# Designing a nanobody against ATPase P

The target, ATPase P from Limnochorda pilosa: MAEVRIGLGGMSCPSCAPTIERALGEIPGVGTASVNFTVEQATVRFDPERTETQAVVHVVEEMGYTARRARAWLKLGGMSGASCAQTPPRG

The starting nanobody, numbered sequentially along its chain: DVQLVESGGGLVQPGGSLRLSCAASGRSISLTPMGWFRQAPGKEREFVVAINYRGRTEDAVSLEGRFTISRDNAKNTVYLQINSLRPEDTAVYYCASSSSVLPRDYDNEKEYDYWGQGTLVTVSS

A model of the two together, with the target as the first chain:
């Protein structure tokens, strides 16, 4: 199982969280989906042979929310937190 | 459960066009890779074209781009547009759906778990 954390924009009330959780849980290959309204984040565990992070992003955006992915380099060191996430990709 | 029902088959003249439909029920097809296969009399079933959830398509090179897949998520329906029909295109056409968002090979029928009953296309000679 792989895990991804997706920032969620456009959540206007706490009832959005269970709605998004249900939709993400219906993606083929997703084992668990948890949405935290307070930190505006979804945590999704999935089988990488059956689905991918882009499917999670696709569902979030299809529902009318904004999806923000953490930069991959933060995951390489096993670190949690966003200490270097401010660097945009260069063109 | 997932059910796929093809329609739109029939008799057509060479050089003509035909659009087949595949109505899905029991599950949304918005994230399910969808494919079309066909089986001519006396031949093995062969891949025609597929579409993934992002709209990327993959088609059999031997069919020279004459077959186009499209999907209408609002109608939970997939279409196959067949152009420049030839007698060799006479076959039963099957709609198929994968239970995986990312099958390893879109042209491998073993990657598809759900199949329709097929619709016959006959191209007069």
């Amino acid at each position: 199982m792989a895990e991804v954390r997706i920032g969620l924009g456009g959540m206007s009330c706490p009832s959005c969280a269970p709605t998004i959780e249900r939709a993400l849980g219906e993606i083929p290959g997703v084992g668990t989906a948890s949405v935290n309204f307070t930190v505006e984040q979804a945590t999704v565990r999935f089988d990488p042979e059956r689905t991918e992070t882009q499917a999670v992003v696709h569902v979030v955006e299809e529902m009318g929310y904004t999806a923000r992915r953490a930069r991959a380099w933060l995951k390489l060191g096993g670190m949690s937190g966003a200490s270097c996430a401010q660097t945009p990709p260069r063109g | 459960d997932v059910q796929l029902v093809e329609s739109g088959g029939g008799l057509v003249q060479p050089g003509g066009s035909l659009r087949l439909s595949c109505a899905a029920s029991g599950r949304s097809i918005s994230l399910t890779p969808m494919g079309w296969f066909r089986q001519a009399p006396g031949k093995e079933r062969e891949f025609v074209v597929a579409i993934n959830y992002r709209g990327r398509t993959e088609d059999a090179v031997s069919l020279e781009g004459r077959f186009t897949i499209s999907r209408d998520n609002a109608k939970n329906t997939v279409y196959l547009q067949i152009n420049s029909l030839r007698p060799e295109d006479t076959a039963v056409y099957y709609c198929a759906s994968s239970s995986s968002v990312l099958p390893r090979d879109y042209d491998n029928e073993k990657e598809y778990d759900y199949w329709g009953q097929g619709t016959l296309v006959t191209v007069s000679s």

Every structure here, like every gain, loss or tie, is a computational estimate rather than a measurement.

## Mutant 1

Q: If the nanobody were built with S to T at positions 99 and 100, would it beat the parent sequence, initially the starting design?

A: Probably not; they are predicted to be about even. Each replacement keeps a hydroxyl and adds a methyl group in CDR3, the third binding loop. Neither version has a reliable modelled placement on the target, and the parent sequence stays.

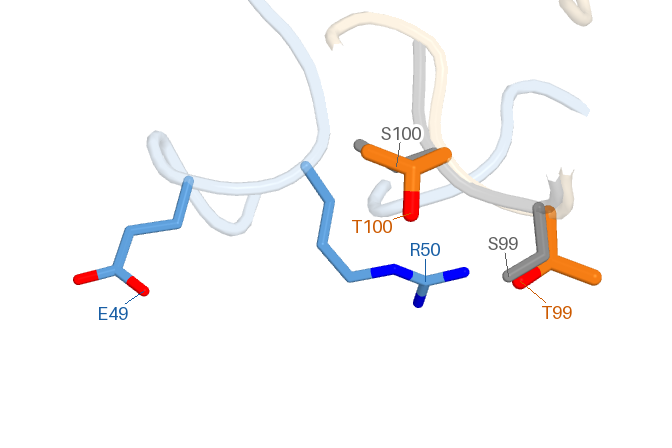
S to T at positions 99 and 100 near target E49 and R50, with old side chains gray, new ones orange and target residues blue. Throughout, dashed lines are the polar contacts of just the one model drawn; the description keeps to bonds found in a majority of the models.

## Mutant 2

Q: Does the binder gain or lose affinity with L to F at position 31 and Y to E at position 53?

A: It is predicted to lose affinity. CDR1 acquires an aromatic ring, while CDR2 trades one for a negative charge. The binding position remains uncertain, so contacts cannot say which replacement matters.

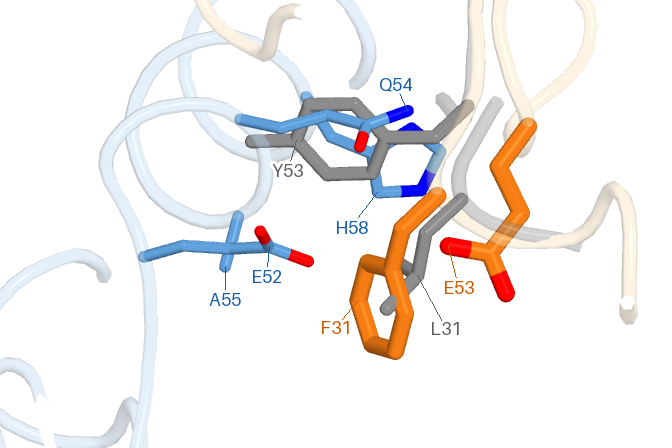
Replacements at positions 31 and 53 near target E52, Q54, A55 and H58, with the old binder overlaid on the new pose.

## Mutant 3

Q: How does a mutant with Y to S at position 53 and L to N at position 102 compare with the parent sequence?

A: It probably underperforms. Two large side chains, in CDR2 and CDR3, become smaller and more polar. Losing hydrophobic surface could be the cost, but there is no dependable structure to check that against.

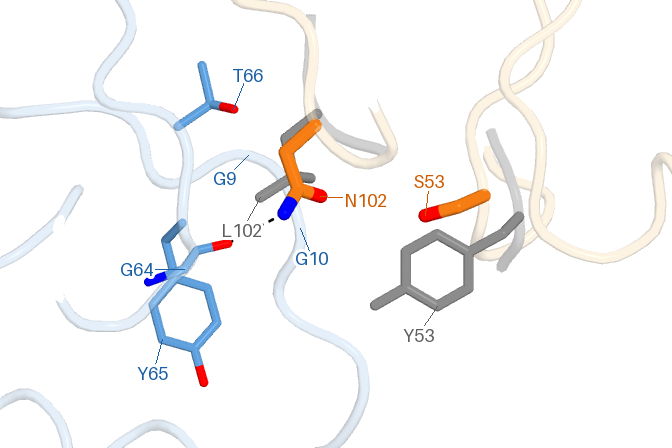
Replacements at positions 53 and 102 near target G9, G10, G64 and Y65, with the old binder overlaid on the new pose.

## Mutant 4

Q: Is complex formation favoured or disfavoured by R to Y at position 54 together with S to A at position 100?

A: Disfavoured, according to the prediction. CDR2 gives up a positive charge and CDR3 a hydroxyl. The nanobody still finds no clear seat on the target, leaving the cause open.

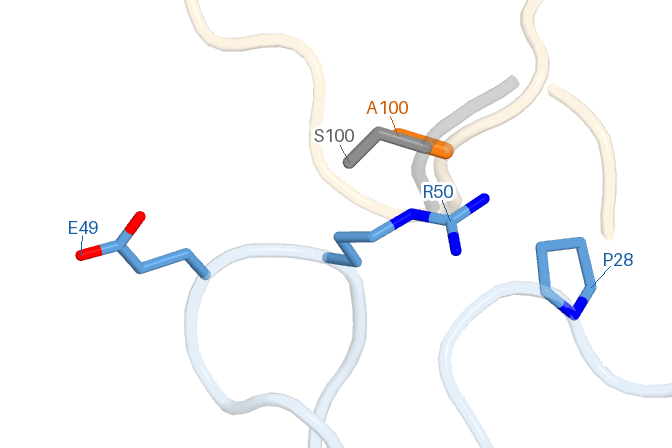
S to A at position 100, with target P28, E49 and R50.

## Mutant 5

Q: Do L to T at position 31 and S to D at position 100 improve binding, or are they a liability?

A: Together they are a predicted liability. CDR1 loses hydrophobic bulk and CDR3 gains a negative charge, but the modelled complex is too uncertain to interpret.

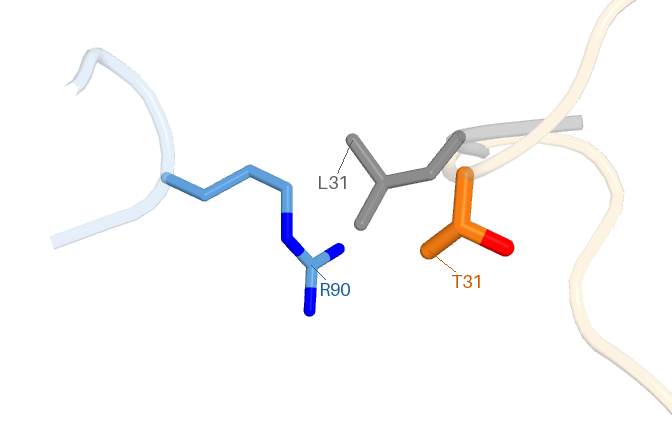
L to T at position 31 near target R90, with the old binder overlaid on the new pose.

## Mutant 6

Q: Would V to L at position 101 bind the target better than the parent sequence?

A: Probably not; it is expected to fall short. Leucine is longer than valine and branches farther from the backbone. This CDR3 position may be sensitive to shape, though no trustworthy contacts confirm it.

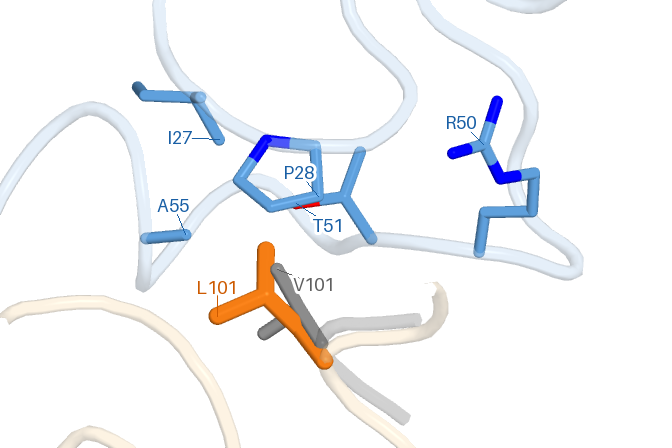
V to L at position 101, with target I27, P28, R50, T51 and A55.

## Mutant 7

Q: What happens to affinity with S to D at position 30 and L to T at position 102?

A: Predicted affinity falls. The replacements add an acid to CDR1 and shorten a hydrophobic side chain in CDR3. With the placement still unresolved, neither can be singled out, and the starting design remains the parent sequence.

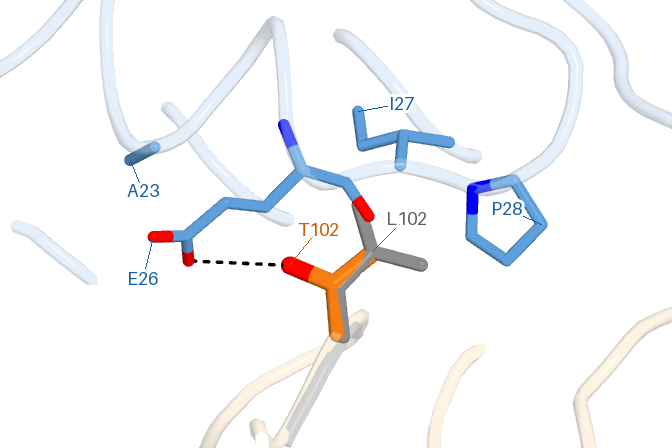
L to T at position 102 near target A23, E26, I27 and P28, with the old binder overlaid on the new pose.

## Mutant 8

Q: How does P to L at position 103 measure up against the parent sequence?

A: It is predicted to outperform it by a wide margin, and becomes the new parent sequence. Binder L103 makes no lasting contact with the target, yet a defined interface now appears. Binder L31 rests on target I27, P28 and V59, while binder S100, V101 and L102 gather around target R50. Proline restricts the backbone, so removing it may let CDR3 take a shape that fits.

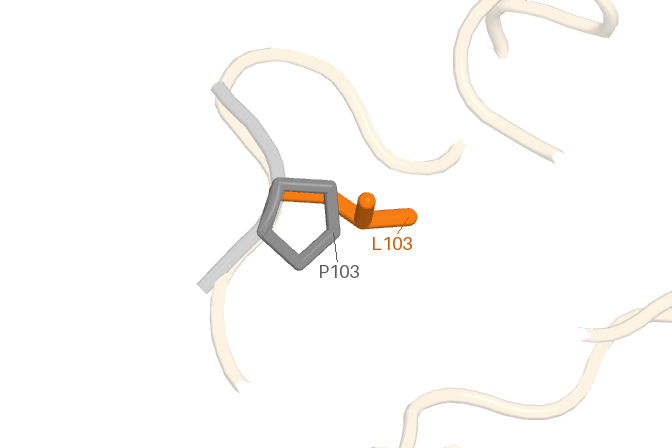
P to L at position 103, with no target residue close enough to draw.

## Mutant 9

Q: Do R to L at position 27 and S to K at position 100 favour or disfavour the complex?

A: They disfavour it in the model. Binder position 27, in CDR1, has no stable target contact either way. Binder S100 hydrogen-bonds to target R50, whereas K100 only leans against it, bringing like charges together. Binder L102 also loses its backbone hydrogen bond and packing with R50, and binder L31 leaves target V59. The lysine is a plausible cause, though it is not tested alone.

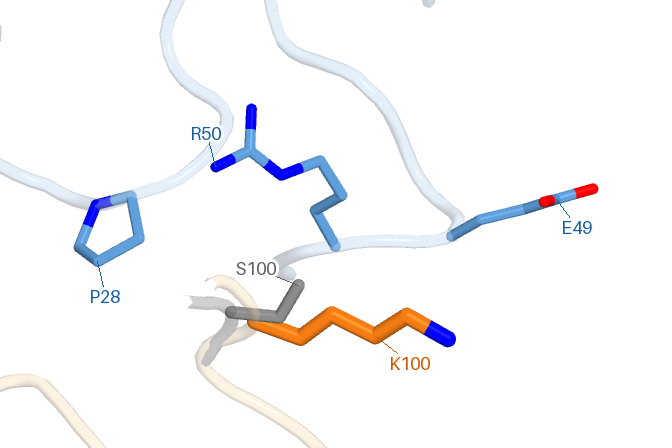
S to K at position 100, with target P28, E49 and R50.

## Mutant 10

Q: Are L to Q at position 31 and V to T at position 101 a help or a liability?

A: They are predicted to be a severe liability. In the parent sequence, binder L31 covers target I27, P28 and V59. Binder V101 sits against target P28 and T51 and shares a backbone hydrogen bond with target R50. With both positions polar, the well-defined pose disappears, suggesting that this largely nonpolar patch needs hydrophobic partners.

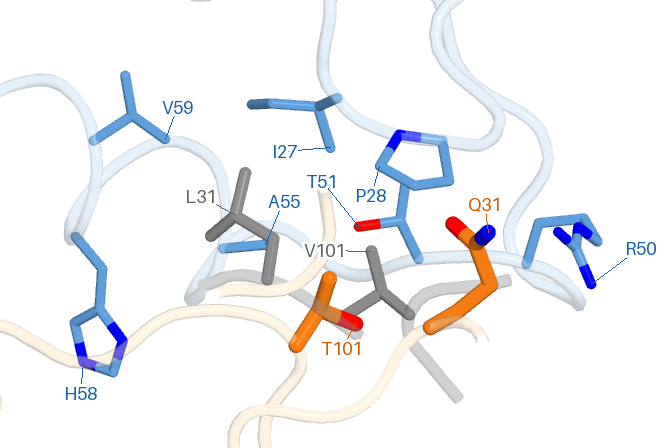
Replacements at positions 31 and 101, with target I27, P28, R50, T51 and V59.

## Mutant 11

Q: Would a nanobody with S to R at position 30 and T to I at position 32 beat the parent sequence?

A: Most likely, yes; predicted binding improves, and both CDR1 replacements are carried forward. Binder S30 has no regular partner, but the long, positive R30 forms a salt bridge with target E62. Binder I32 only grazes target P28, which T32 packs against. The salt bridge is the likelier source of the gain, although the two changes arrive together.

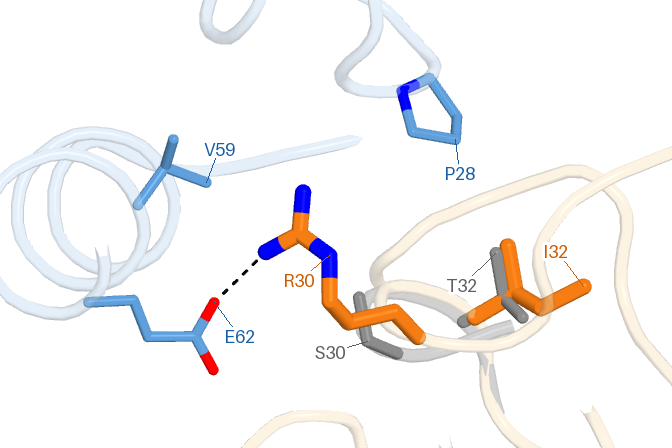
Replacements at positions 30 and 32, with target P28, V59 and E62.

## Mutant 12

Q: Is affinity gained or lost with L to Y at position 31?

A: A great deal is lost, by prediction. Binder Y31 keeps target V59, picks up target H58 and hydrogen-bonds to target E62, but abandons target I27 and P28, which leucine covers. In this setting, the new hydrogen bond apparently cannot make up for the displaced packing.

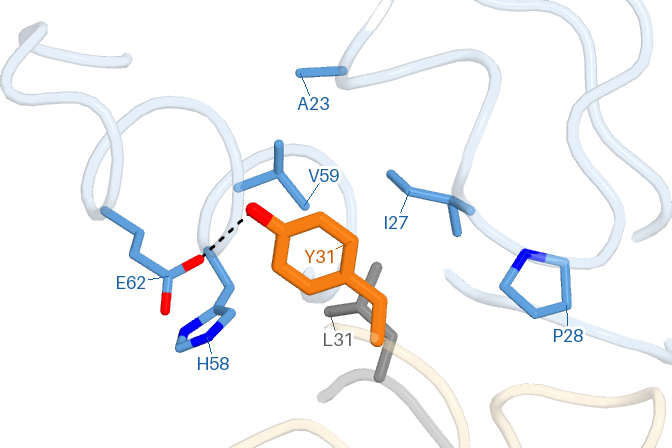
L to Y at position 31, with target I27, P28, H58, V59 and E62.

## Mutant 13

Q: How does L to Y at position 31, combined with R to E at position 54, compare with the parent sequence?

A: It is expected to underperform heavily. Binder Y31 contacts target I27 and V59 and bonds to E62, but misses P28. Binder position 54 moves from target Q54 to H58, and binder Y53 trades a hydrogen bond to the backbone of target A55 for one with H58. Binder I32 and S100 gain contacts with target P28 and R50, respectively. Tyrosine alone also fares poorly, so the drop cannot be pinned on the glutamate.

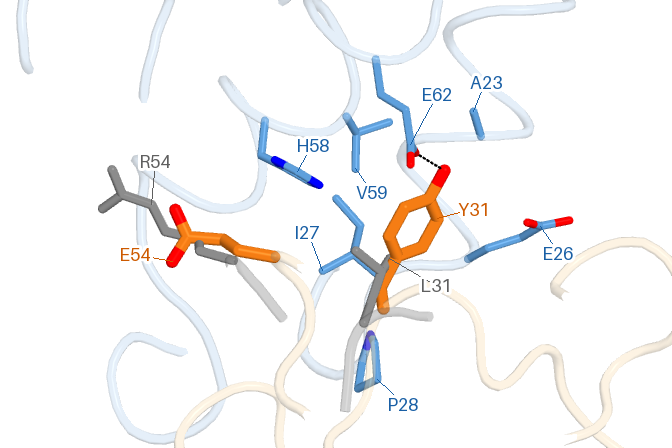
Replacements at positions 31 and 54, with target I27, P28, H58, V59 and E62.

## Mutant 14

Q: Is complex formation helped or hindered by L to Y at position 31 with I to T at position 32?

A: It is predicted to be helped, and this mutant becomes the parent sequence. Binder Y31 gives up target P28 but packs against E26, I27, V59 and E62, hydrogen-bonding to the last. Target E26 also gains a hydrogen bond from binder R27 to its backbone, packing from binder S28 and a salt bridge with binder R30. In exchange, binder Y53 loses hydrogen bonds to target E52 and A55, and binder R54 leaves target Q54.

Only position 32 separates this design from mutant 12, so the tyrosine's value depends on its neighbour. Both isoleucine and threonine merely brush target P28 there; the smaller threonine may give CDR1 room to settle toward target E26.

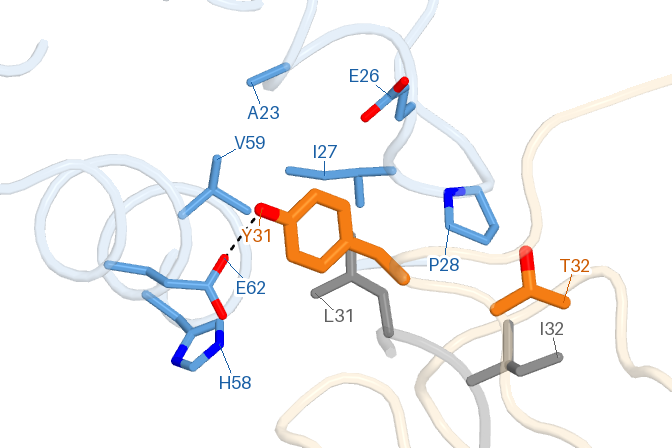
Replacements at positions 31 and 32, with target E26, I27, P28, V59 and E62.

## Mutant 15

Q: Do R to K at position 54 and S to I at position 99 improve binding or harm it?

A: They improve predicted binding, and both join the parent sequence. Binder K54 keeps the arginine's charge and its contact with target H58. Binder I99 retains the serine's backbone hydrogen bond to target R50 and adds packing against it. Arginine's hydrocarbon stem can suit a nonpolar neighbour, which may explain the gain, though neither replacement is tested alone.

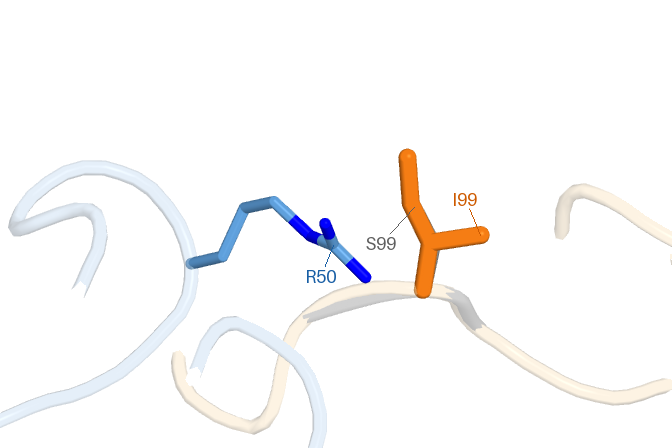
S to I at position 99, with target R50.

## Mutant 16

Q: Would Y to L at position 31 plus I to R at position 99 bind better than the parent sequence?

A: Probably not; it is predicted to fall far short. Binder L31 regains target P28 but loses E26 and E62. Binder R99 keeps the backbone hydrogen bond to target R50, drops the packing and puts like charges close together. Binder S28 and K54 lose their contacts with target E26 and H58. New hydrogen bonds from binder Y53 and L102 evidently do not compensate.

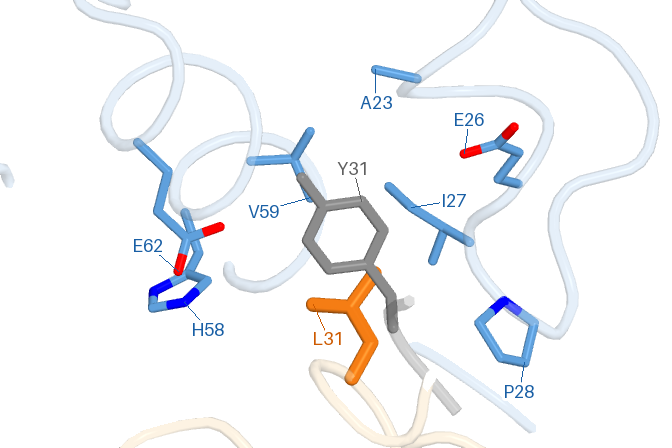
Y to L at position 31, with target E26, I27, P28, V59 and E62.

## Mutant 17

Q: Does affinity rise or fall with Y to L at position 31 and S to A at position 100?

A: It falls sharply in the prediction. Binder A100 still touches target R50 but lacks the hydroxyl that bonds to its backbone. The other shifts echo mutant 16: binder L31 misses target E26 and E62, and binder S28 and K54 lose their partners. That repetition points toward the missing tyrosine, though each mutant carries a second replacement.

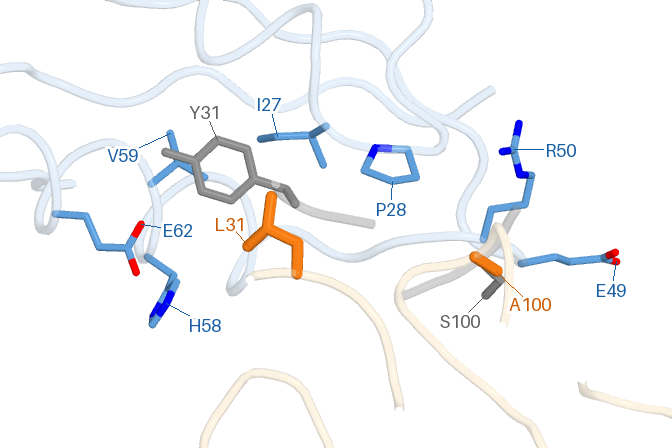
Replacements at positions 31 and 100, with target I27, P28, R50, V59 and E62.

## What this target wants

The best design overall is mutant 15, which has a confidently modelled interface and is predicted to bind far better than the start: DVQLVESGGGLVQPGGSLRLSCAASGRSIRYTPMGWFRQAPGKEREFVVAINYKGRTEDAVSLEGRFTISRDNAKNTVYLQINSLRPEDTAVYYCASSISVLLRDYDNEKEYDYWGQGTLVTVSS

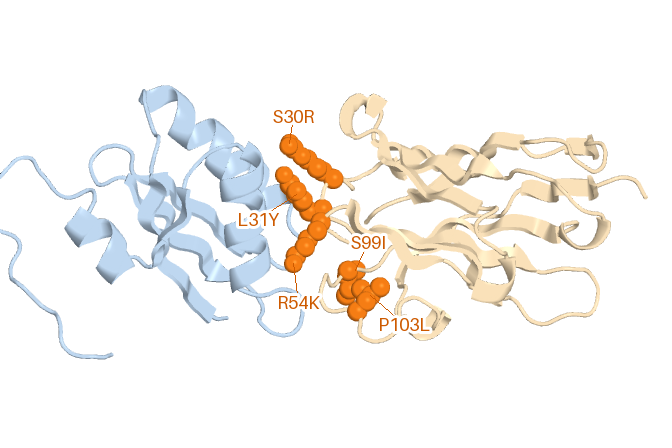
The final complex, with the target pale blue, the binder pale orange and side chains that differ from the start as orange spheres.

In CDR1, the predictions favour a positive R30 opposite target E62, and an aromatic Y31 that covers target I27 and V59 while hydrogen-bonding to E62. That tyrosine needs threonine rather than isoleucine beside it at position 32. Binder S28 adds contact with target E26.

In CDR2, the favoured design lays the ring of Y53 on target A55 and H58, and the long side chain of K54 against H58.

CDR3 centres on target R50. The predictions favour hydrophobic I99 against it, a small hydroxyl at S100, and compact V101, which bonds to its backbone and packs on target P28 and T51. Hydrophobic L102 lies along target E49 to E52. Leucine in place of proline at position 103 appears to enable this arrangement indirectly.

The predictions argue against restoring that proline or pairing Y31 with I32. On the less certain evidence of double replacements, they also discourage positive charges at binder positions 99 and 100, and polar replacements of the hydrophobic residues at 31, 101 and 102.